Client: Which surface of the target does this nanobody cover?

Consultant: It covers parts of two helices and the neighbouring loops on an acyl carrier protein from Micromonospora. All structures and effects on binding here are computed, not measured.

Client: The target sequence is: MPSGETLPPEALLAEVLVAATEVFGKPVKATDNFFDLQGDSLHALELTARLADRLGVDVDLDVILEADDFASLATTIGESLSARNSTRAGS

The starting nanobody, numbered sequentially along its chain, is: QVQLVESGGGLVQAGGSLRLSCAVSGRLFSGYDMGWFRQAPGKEREFVATIYWVSGRTLYADSVKGRFTISRDTAKNMVFLQMNSLKIEDTALYYCAVLQFSVDPDTGYPIVYDYWGQGTQVTVSS

Modelled complex:
């Protein structure tokens, strides 16, 4: 669980795009689709690993594969992080 | 607009310890990572340590593993480098750096900003 503050949605999207750029070895923008970039299972596994390193999240491969674009992926990740943070003793 | 101020450098004997501090002020408008780099005279700047802001995971250069520890105070926007078992080869100007991430609203590509301090000198004598 990250220490400190909730990450703003724009910052989360930027983190996802930086991770994707590293995985694909080319620029990736918010509206790109994983399969349109010719993503395969190795890209998805690598993306999961980089997101875990940077954000501390376990992203299911299905979440990556089913996202319409990286903006949608970031939104889904953000909802998962918010749910974890708010289910304890208060929000 | 973003300012980084390093402190804690100085002269120390080999085997000694120092603790560097970096205070970040100004506007940070998205997520960011913080780290330490160093540059010895006549050499290129090299990576020392980083801490990912969100996860808190740390990374170290092989040359400092087990001797240096990066840590942070998130409430104060500060990062620290505890340097133990110092060697003559650790002599360098130590820089704090911040990588800040944003998304260009016109293109949708990520923008990466890097910010650097002026550096604090660490000199290790025999």
């Amino acid at each position: 669980m990250p220490s400190g503050e909730t990450l703003p949605p724009e910052a989360l999207l930027a983190e996802v795009l930086v991770a994707a750029t590293e995985v694909f070895g080319k620029p990736v923008k918010a509206t790109d689709n994983f399969f349109d970039l010719q993503g395969d299972s190795l890209h998805a596994l690598e993306l999961t690993a980089r997101l875990a390193d940077r954000l501390g999240v376990d992203v299911d491969l299905d979440v990556i594969l089913e996202a319409d674009d990286f903006a949608s992926l970031a939104t889904t990740i953000g909802e998962s992080l918010s749910a974890r943070n708010s289910t304890r003793a208060g929000s | 607009q973003v300012q980084l101020v390093e402190s804690g450098g100085g002269l120390v004997q080999a085997g000694g310890s120092l603790r560097l501090s970096c205070a970040v002020s100004g506007r940070l408008f998205s997520g960011y990572d913080m780290g330490w780099f160093r540059q010895a005279p006549g050499k290129e700047r090299e990576f020392v340590a980083t801490i990912y802001w969100v996860s808190g995971r740390t990374l170290y250069a092989d040359s400092v593993k087990g001797r240096f520890t990066i840590s942070r105070d998130t409430a104060k926007n500060m990062v620290f480098l505890q340097m133990n078992s110092l060697k003559i080869e650790d002599t360098a100007l130590y820089y704090c750096a911040v990588l800040q991430f944003s998304v260009d609203p016109d293109t949708g590509y990520p923008i990466v900003y890097d910010y650097w301090g002026q550096g604090t000198q660490v000199t290790v004598s025999s």

What holds them together?

Consultant: The binder's CDR2 sits against target D53, R54 and L55, at a helix end, while CDR3 covers the helix around target A14 and the loop from P27 to A30. Each variant puts substitutions into the template, the best binder so far.

Client: What does S55A+G108D do?

Consultant: Predicted affinity decreases. In the template, binder S55 hydrogen-bonds to the backbone of target D53 and R54, and binder G108 pairs backbones with target A30. Alanine removes a hydroxyl and aspartate adds charge, but the variant has no reliable pose to show which matters.

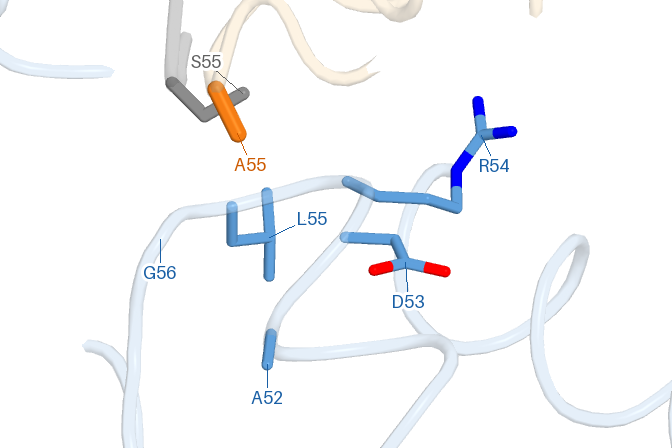
S55A beside target D53, R54 and L55, with the old side chain gray, the new one orange and target residues blue. The close-ups each come from a single predicted structure, whose polar contacts are dashed; the text follows the consensus of the predictions, so the two can differ.

Client: And S55L+Y109N?

Consultant: Predicted binding is greatly reduced. Leucine lacks serine's hydroxyl, and asparagine replaces a ring lying across target P27, V28 and K29. Either loss could contribute, though the variant's placement is uncertain.

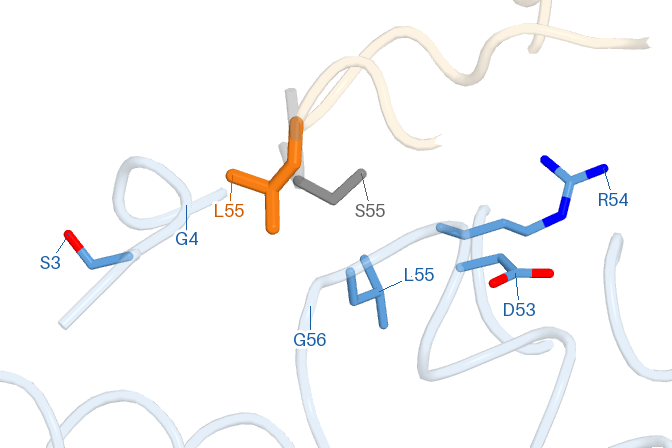
S55L near target D53, R54, L55 and G56.

Client: What about V54Y?

Consultant: It is expected to help, and becomes the template. Like valine, tyrosine rests against target L7 and L55. Its larger ring plausibly covers these leucines more fully.

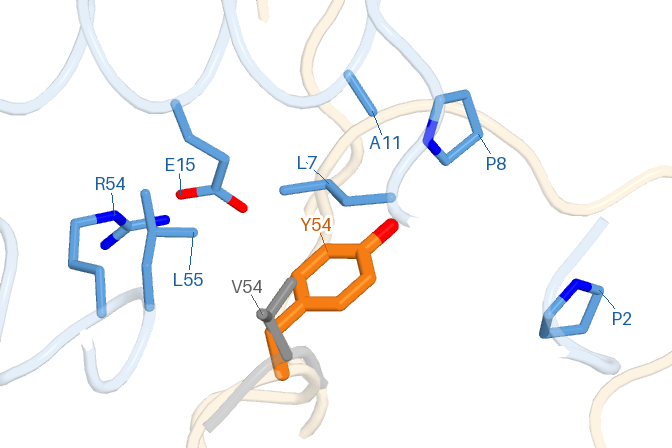
V54Y with target P2, L7 and L55.

Client: How does Y113D fare?

Consultant: Predicted affinity decreases sharply. Binder Y113, in CDR3, has no consistent target contact, and the variant cannot be placed reliably, so contacts do not explain this.

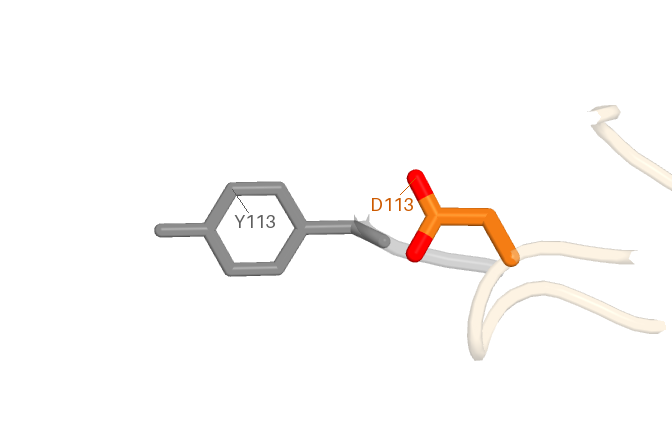
Y113D laid onto the template's pose, with no target residue close enough to draw.

Client: And Y52H+V103Y?

Consultant: This is expected to hurt badly. Binder Y52 lies against target D53 and R54, and binder V103 against target L13, A14 and L17. Histidine may cover too little, or tyrosine may crowd the helix, but no dependable pose settles it.

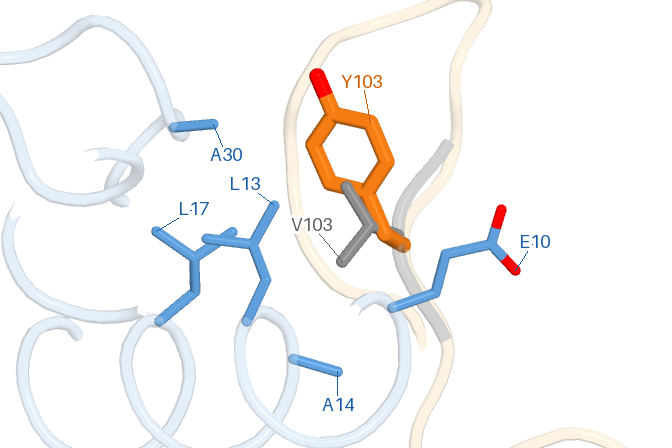
V103Y beside target L13, A14 and L17.

Client: What happens with F29W+Y54W?

Consultant: Predicted binding is reduced. Binder position 29, in CDR1, has no stable target contact either way. Binder W54 keeps target L7 and L55 and adds T6, while binder F101 gains target A14, so touching more residues need not help.

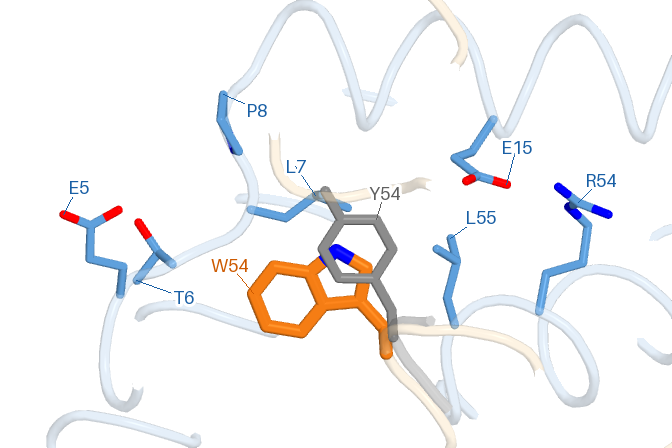
Y54W with target T6, L7 and L55.

Client: What about S55N+V103G?

Consultant: Predicted affinity decreases steeply. Glycine removes the side chain meeting target L13, A14 and L17, and asparagine may fit poorly where serine bonds to the target D53 backbone. Both are inferences, since the pose is uncertain.

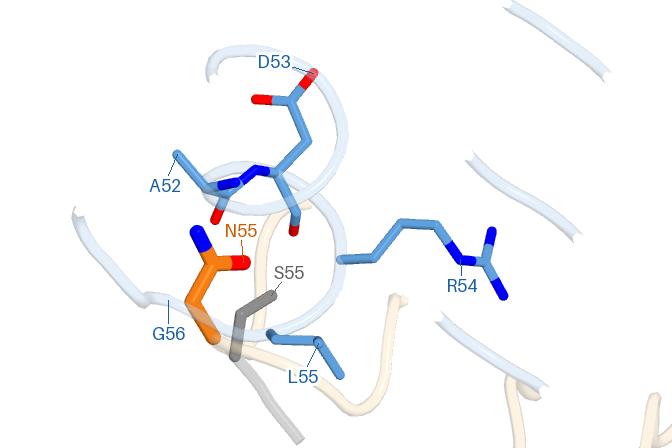
S55N laid onto the template's pose, near target D53, R54 and L55.

Client: And G31N+L99R?

Consultant: Predicted binding is greatly improved, and both substitutions enter the template. In CDR1, binder G31 only grazes target A11 and E15, whereas N31 settles against A11. Binder S30 also gains target P8, and binder Y54 gains target L81. Neither leucine nor arginine at binder position 99 holds a target contact, but an indirect effect on CDR3 is possible, so the credit cannot be divided.

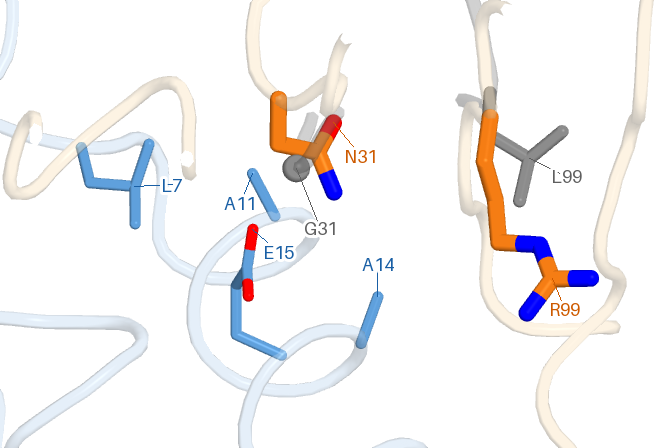
G31N+L99R with target L7, A11, A14 and E15.

Client: What does D33W do?

Consultant: It is expected to hurt severely. Binder D33 forms a salt bridge with target R54, despite the like charge of target E15 nearby. Tryptophan yields no trustworthy pose. Losing the bridge or adding bulk probably outweighs any relief from repulsion.

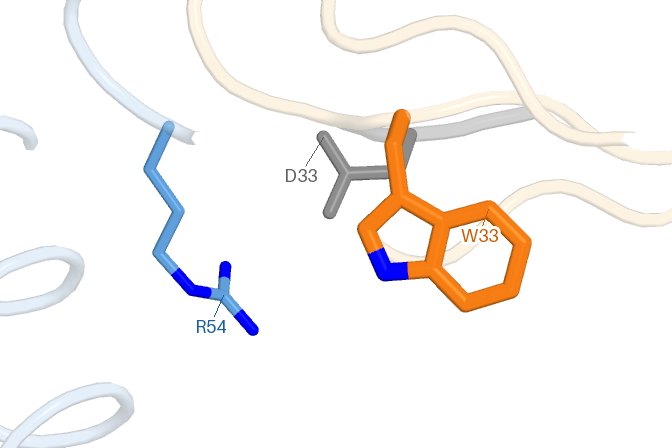
D33W beside target R54.

Client: How about Y54N?

Consultant: Predicted affinity decreases. Asparagine still meets target L7 and L55, but loses tyrosine's contact with L81 and its hydrogen bond to the E5 backbone. Binder S55 also loses a bond to the target R54 backbone. A short amide seems a poor match for this leucine patch.

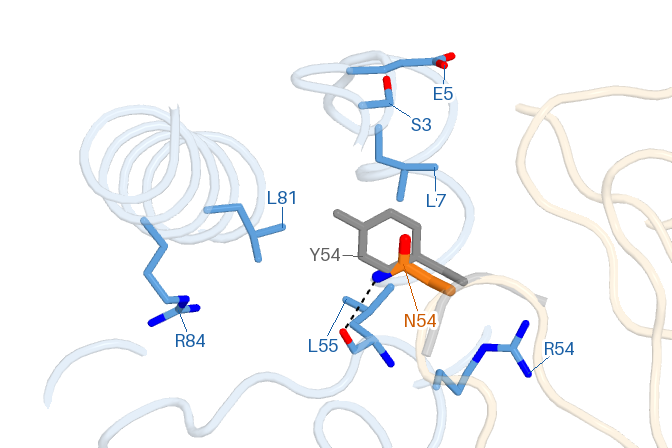
Y54N with target E5, L7, L55 and L81.

Client: And V103I+P110K?

Consultant: Predicted binding is strongly reduced. Binder V103 and P110 both touch target L17. Isoleucine adds bulk, while lysine trades a rigid ring for a flexible, charged chain. Either could disturb this nonpolar contact, though the variant's pose is unresolved.

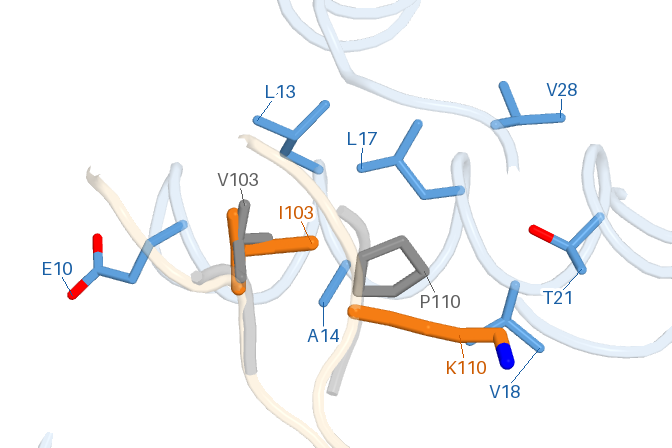
V103I+P110K with target L13, A14, L17 and V18.

Client: What about Y54W+Y109N?

Consultant: Predicted affinity decreases markedly. Binder W54 gains target T6 but loses L81 and the E5 backbone bond. Binder N109 merely brushes target K29, where tyrosine spans P27 to K29. Binder W53 gains target L7, and binder S30 loses target P8. Uncovering the target loop may be costly, but neither substitution is isolated.

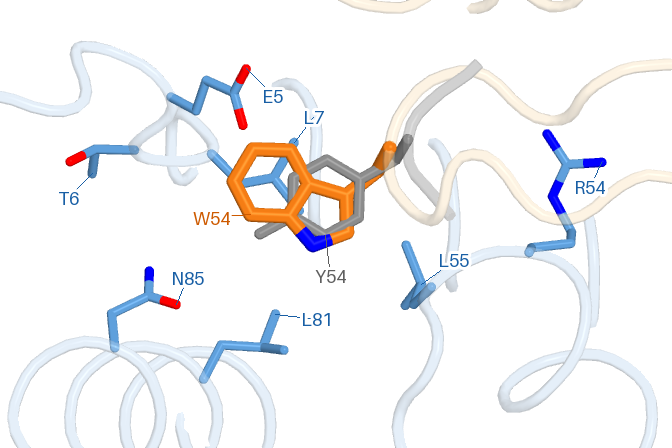
Y54W with target E5, T6, L7, L55 and L81.

Client: And S102T?

Consultant: Predicted binding is essentially unchanged, so the template keeps serine. Binder S102 skims target A14, and threonine skims E10 too, while binder Y54 loses target L81. The position seems peripheral enough to tolerate an extra methyl group.

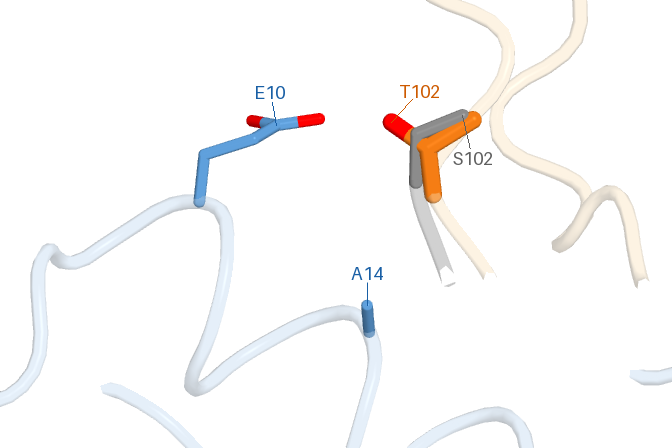
S102T near target E10 and A14.

Client: What does W53Y+G108L do?

Consultant: Predicted affinity increases, making this the template. Binder Y53 rests against target P2, where tryptophan only grazes L7. Binder L108 keeps the backbone hydrogen bond to target A30, and binder F101 gains target E15. A better fit at the target's N-terminus is plausible, but either substitution could be responsible.

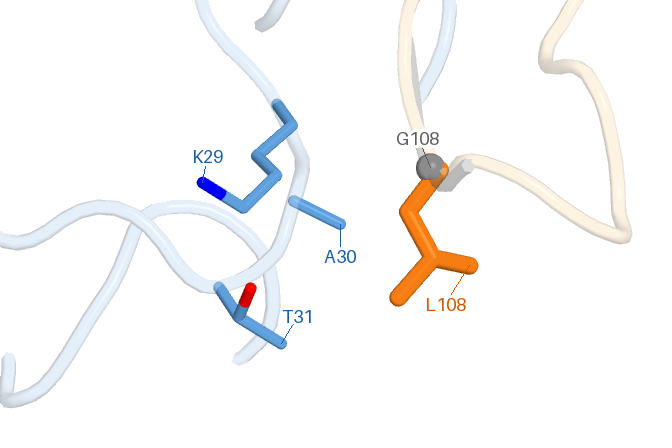
G108L beside target K29, A30 and T31.

Client: How about S55N+L108G?

Consultant: It is expected to hurt greatly. Binder G108 retains the bond to target A30. Binder N55 bonds to the target R54 backbone but loses serine's other contacts along D53 to L55. Binder Y54 loses target S3, although binder Y52 gains a hydrogen bond to target D53. The contacts suggest trouble in CDR2, without excluding a cost from removing leucine.

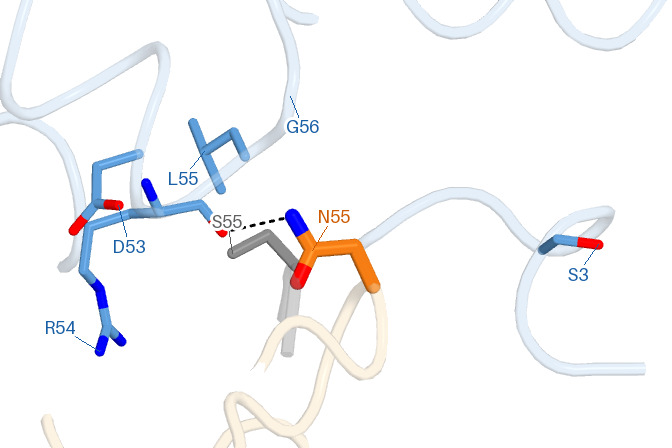
S55N with target S3, D53, R54 and L55.

Client: And S55M+R57V?

Consultant: Predicted binding is reduced. Methionine touches target L55 and G56 but makes none of serine's hydrogen bonds. Binder R57 bonds to the target A52 backbone and lies along D53, which valine scarcely reaches. Binder Y54 again loses target S3. Nonpolar side chains appear ill suited to a helix end with exposed backbone groups.

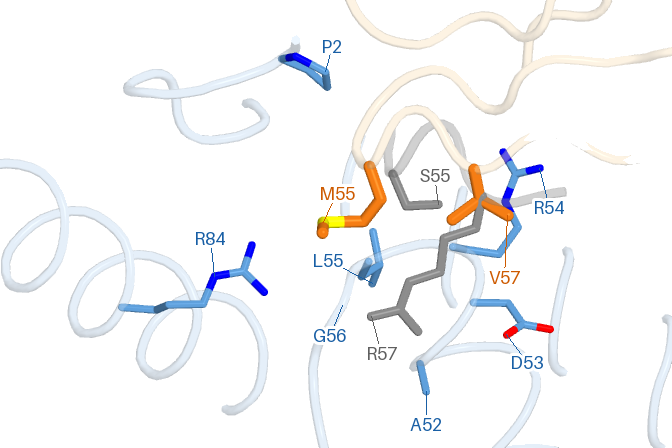
S55M+R57V with target A52, D53, L55 and G56.

Client: What about S55L+F101I?

Consultant: Predicted affinity decreases greatly. Binder I101 meets target A14, E15 and V18, as phenylalanine does. Binder L55 loses serine's hydrogen bonds and only brushes target E5 and L55. Binder Y54 loses target S3, while binder Y53 gains target L7 and binder R57 bonds to the target D53 backbone. The missing serine bonds are a likely cause, though losing the ring may also matter.

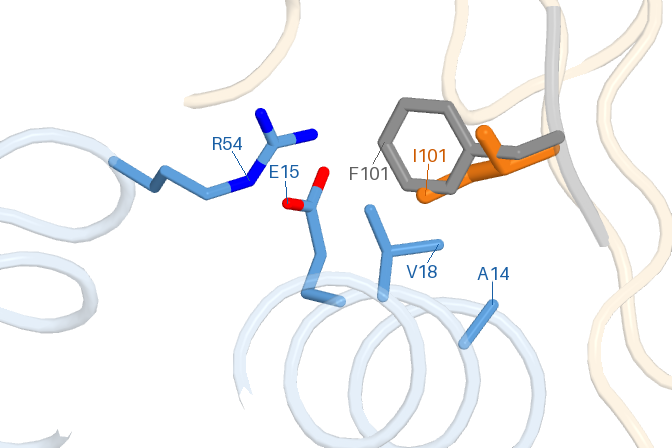
F101I with target A14, E15, V18 and R54.

Client: Which design is best overall?

Consultant: The one carrying G31N+W53Y+V54Y+L99R+G108L, with a confidently modelled interface and predicted binding greatly improved over the start.

Its sequence is: QVQLVESGGGLVQAGGSLRLSCAVSGRLFSNYDMGWFRQAPGKEREFVATIYYYSGRTLYADSVKGRFTISRDTAKNMVFLQMNSLKIEDTALYYCAVRQFSVDPDTLYPIVYDYWGQGTQVTVSS

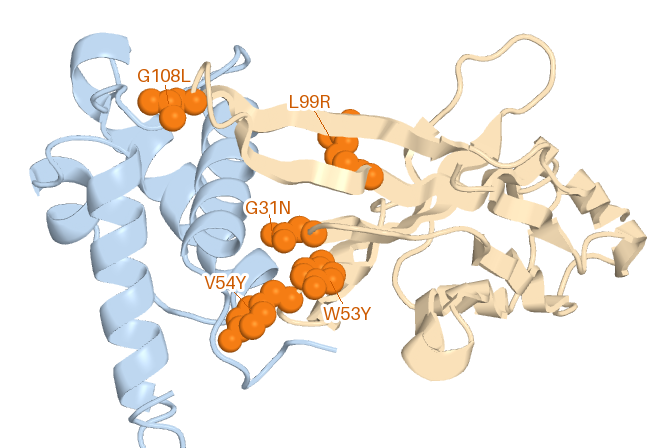
The final complex, with the target pale blue, the binder pale orange and side chains that differ from the start as orange spheres.

Client: So what does this target want from a binder?

Consultant: The predictions favor tyrosine at binder position 54, against target P2, S3, L7 and L55, over valine or asparagine. They favor a small hydrogen-bonding serine at binder 55, where every replacement fares worse, though always alongside another substitution. Nearby, binder D33 supplies a negative charge for target R54, while binder Y52 and R57 cover target D53.

In CDR3, the favored design keeps nonpolar F101, V103 and P110 against the target helix, aromatic Y109 on the target loop, and a backbone bond from position 108 to target A30. G31N+L99R and W53Y+G108L are favored as pairs, with binder N31 hydrogen-bonding to target E15 and the A11 backbone in the final model.

The predictions argue against D33W and Y113D and, on evidence from paired substitutions only, against tryptophan at binder 54, resizing V103 or removing the Y109 ring.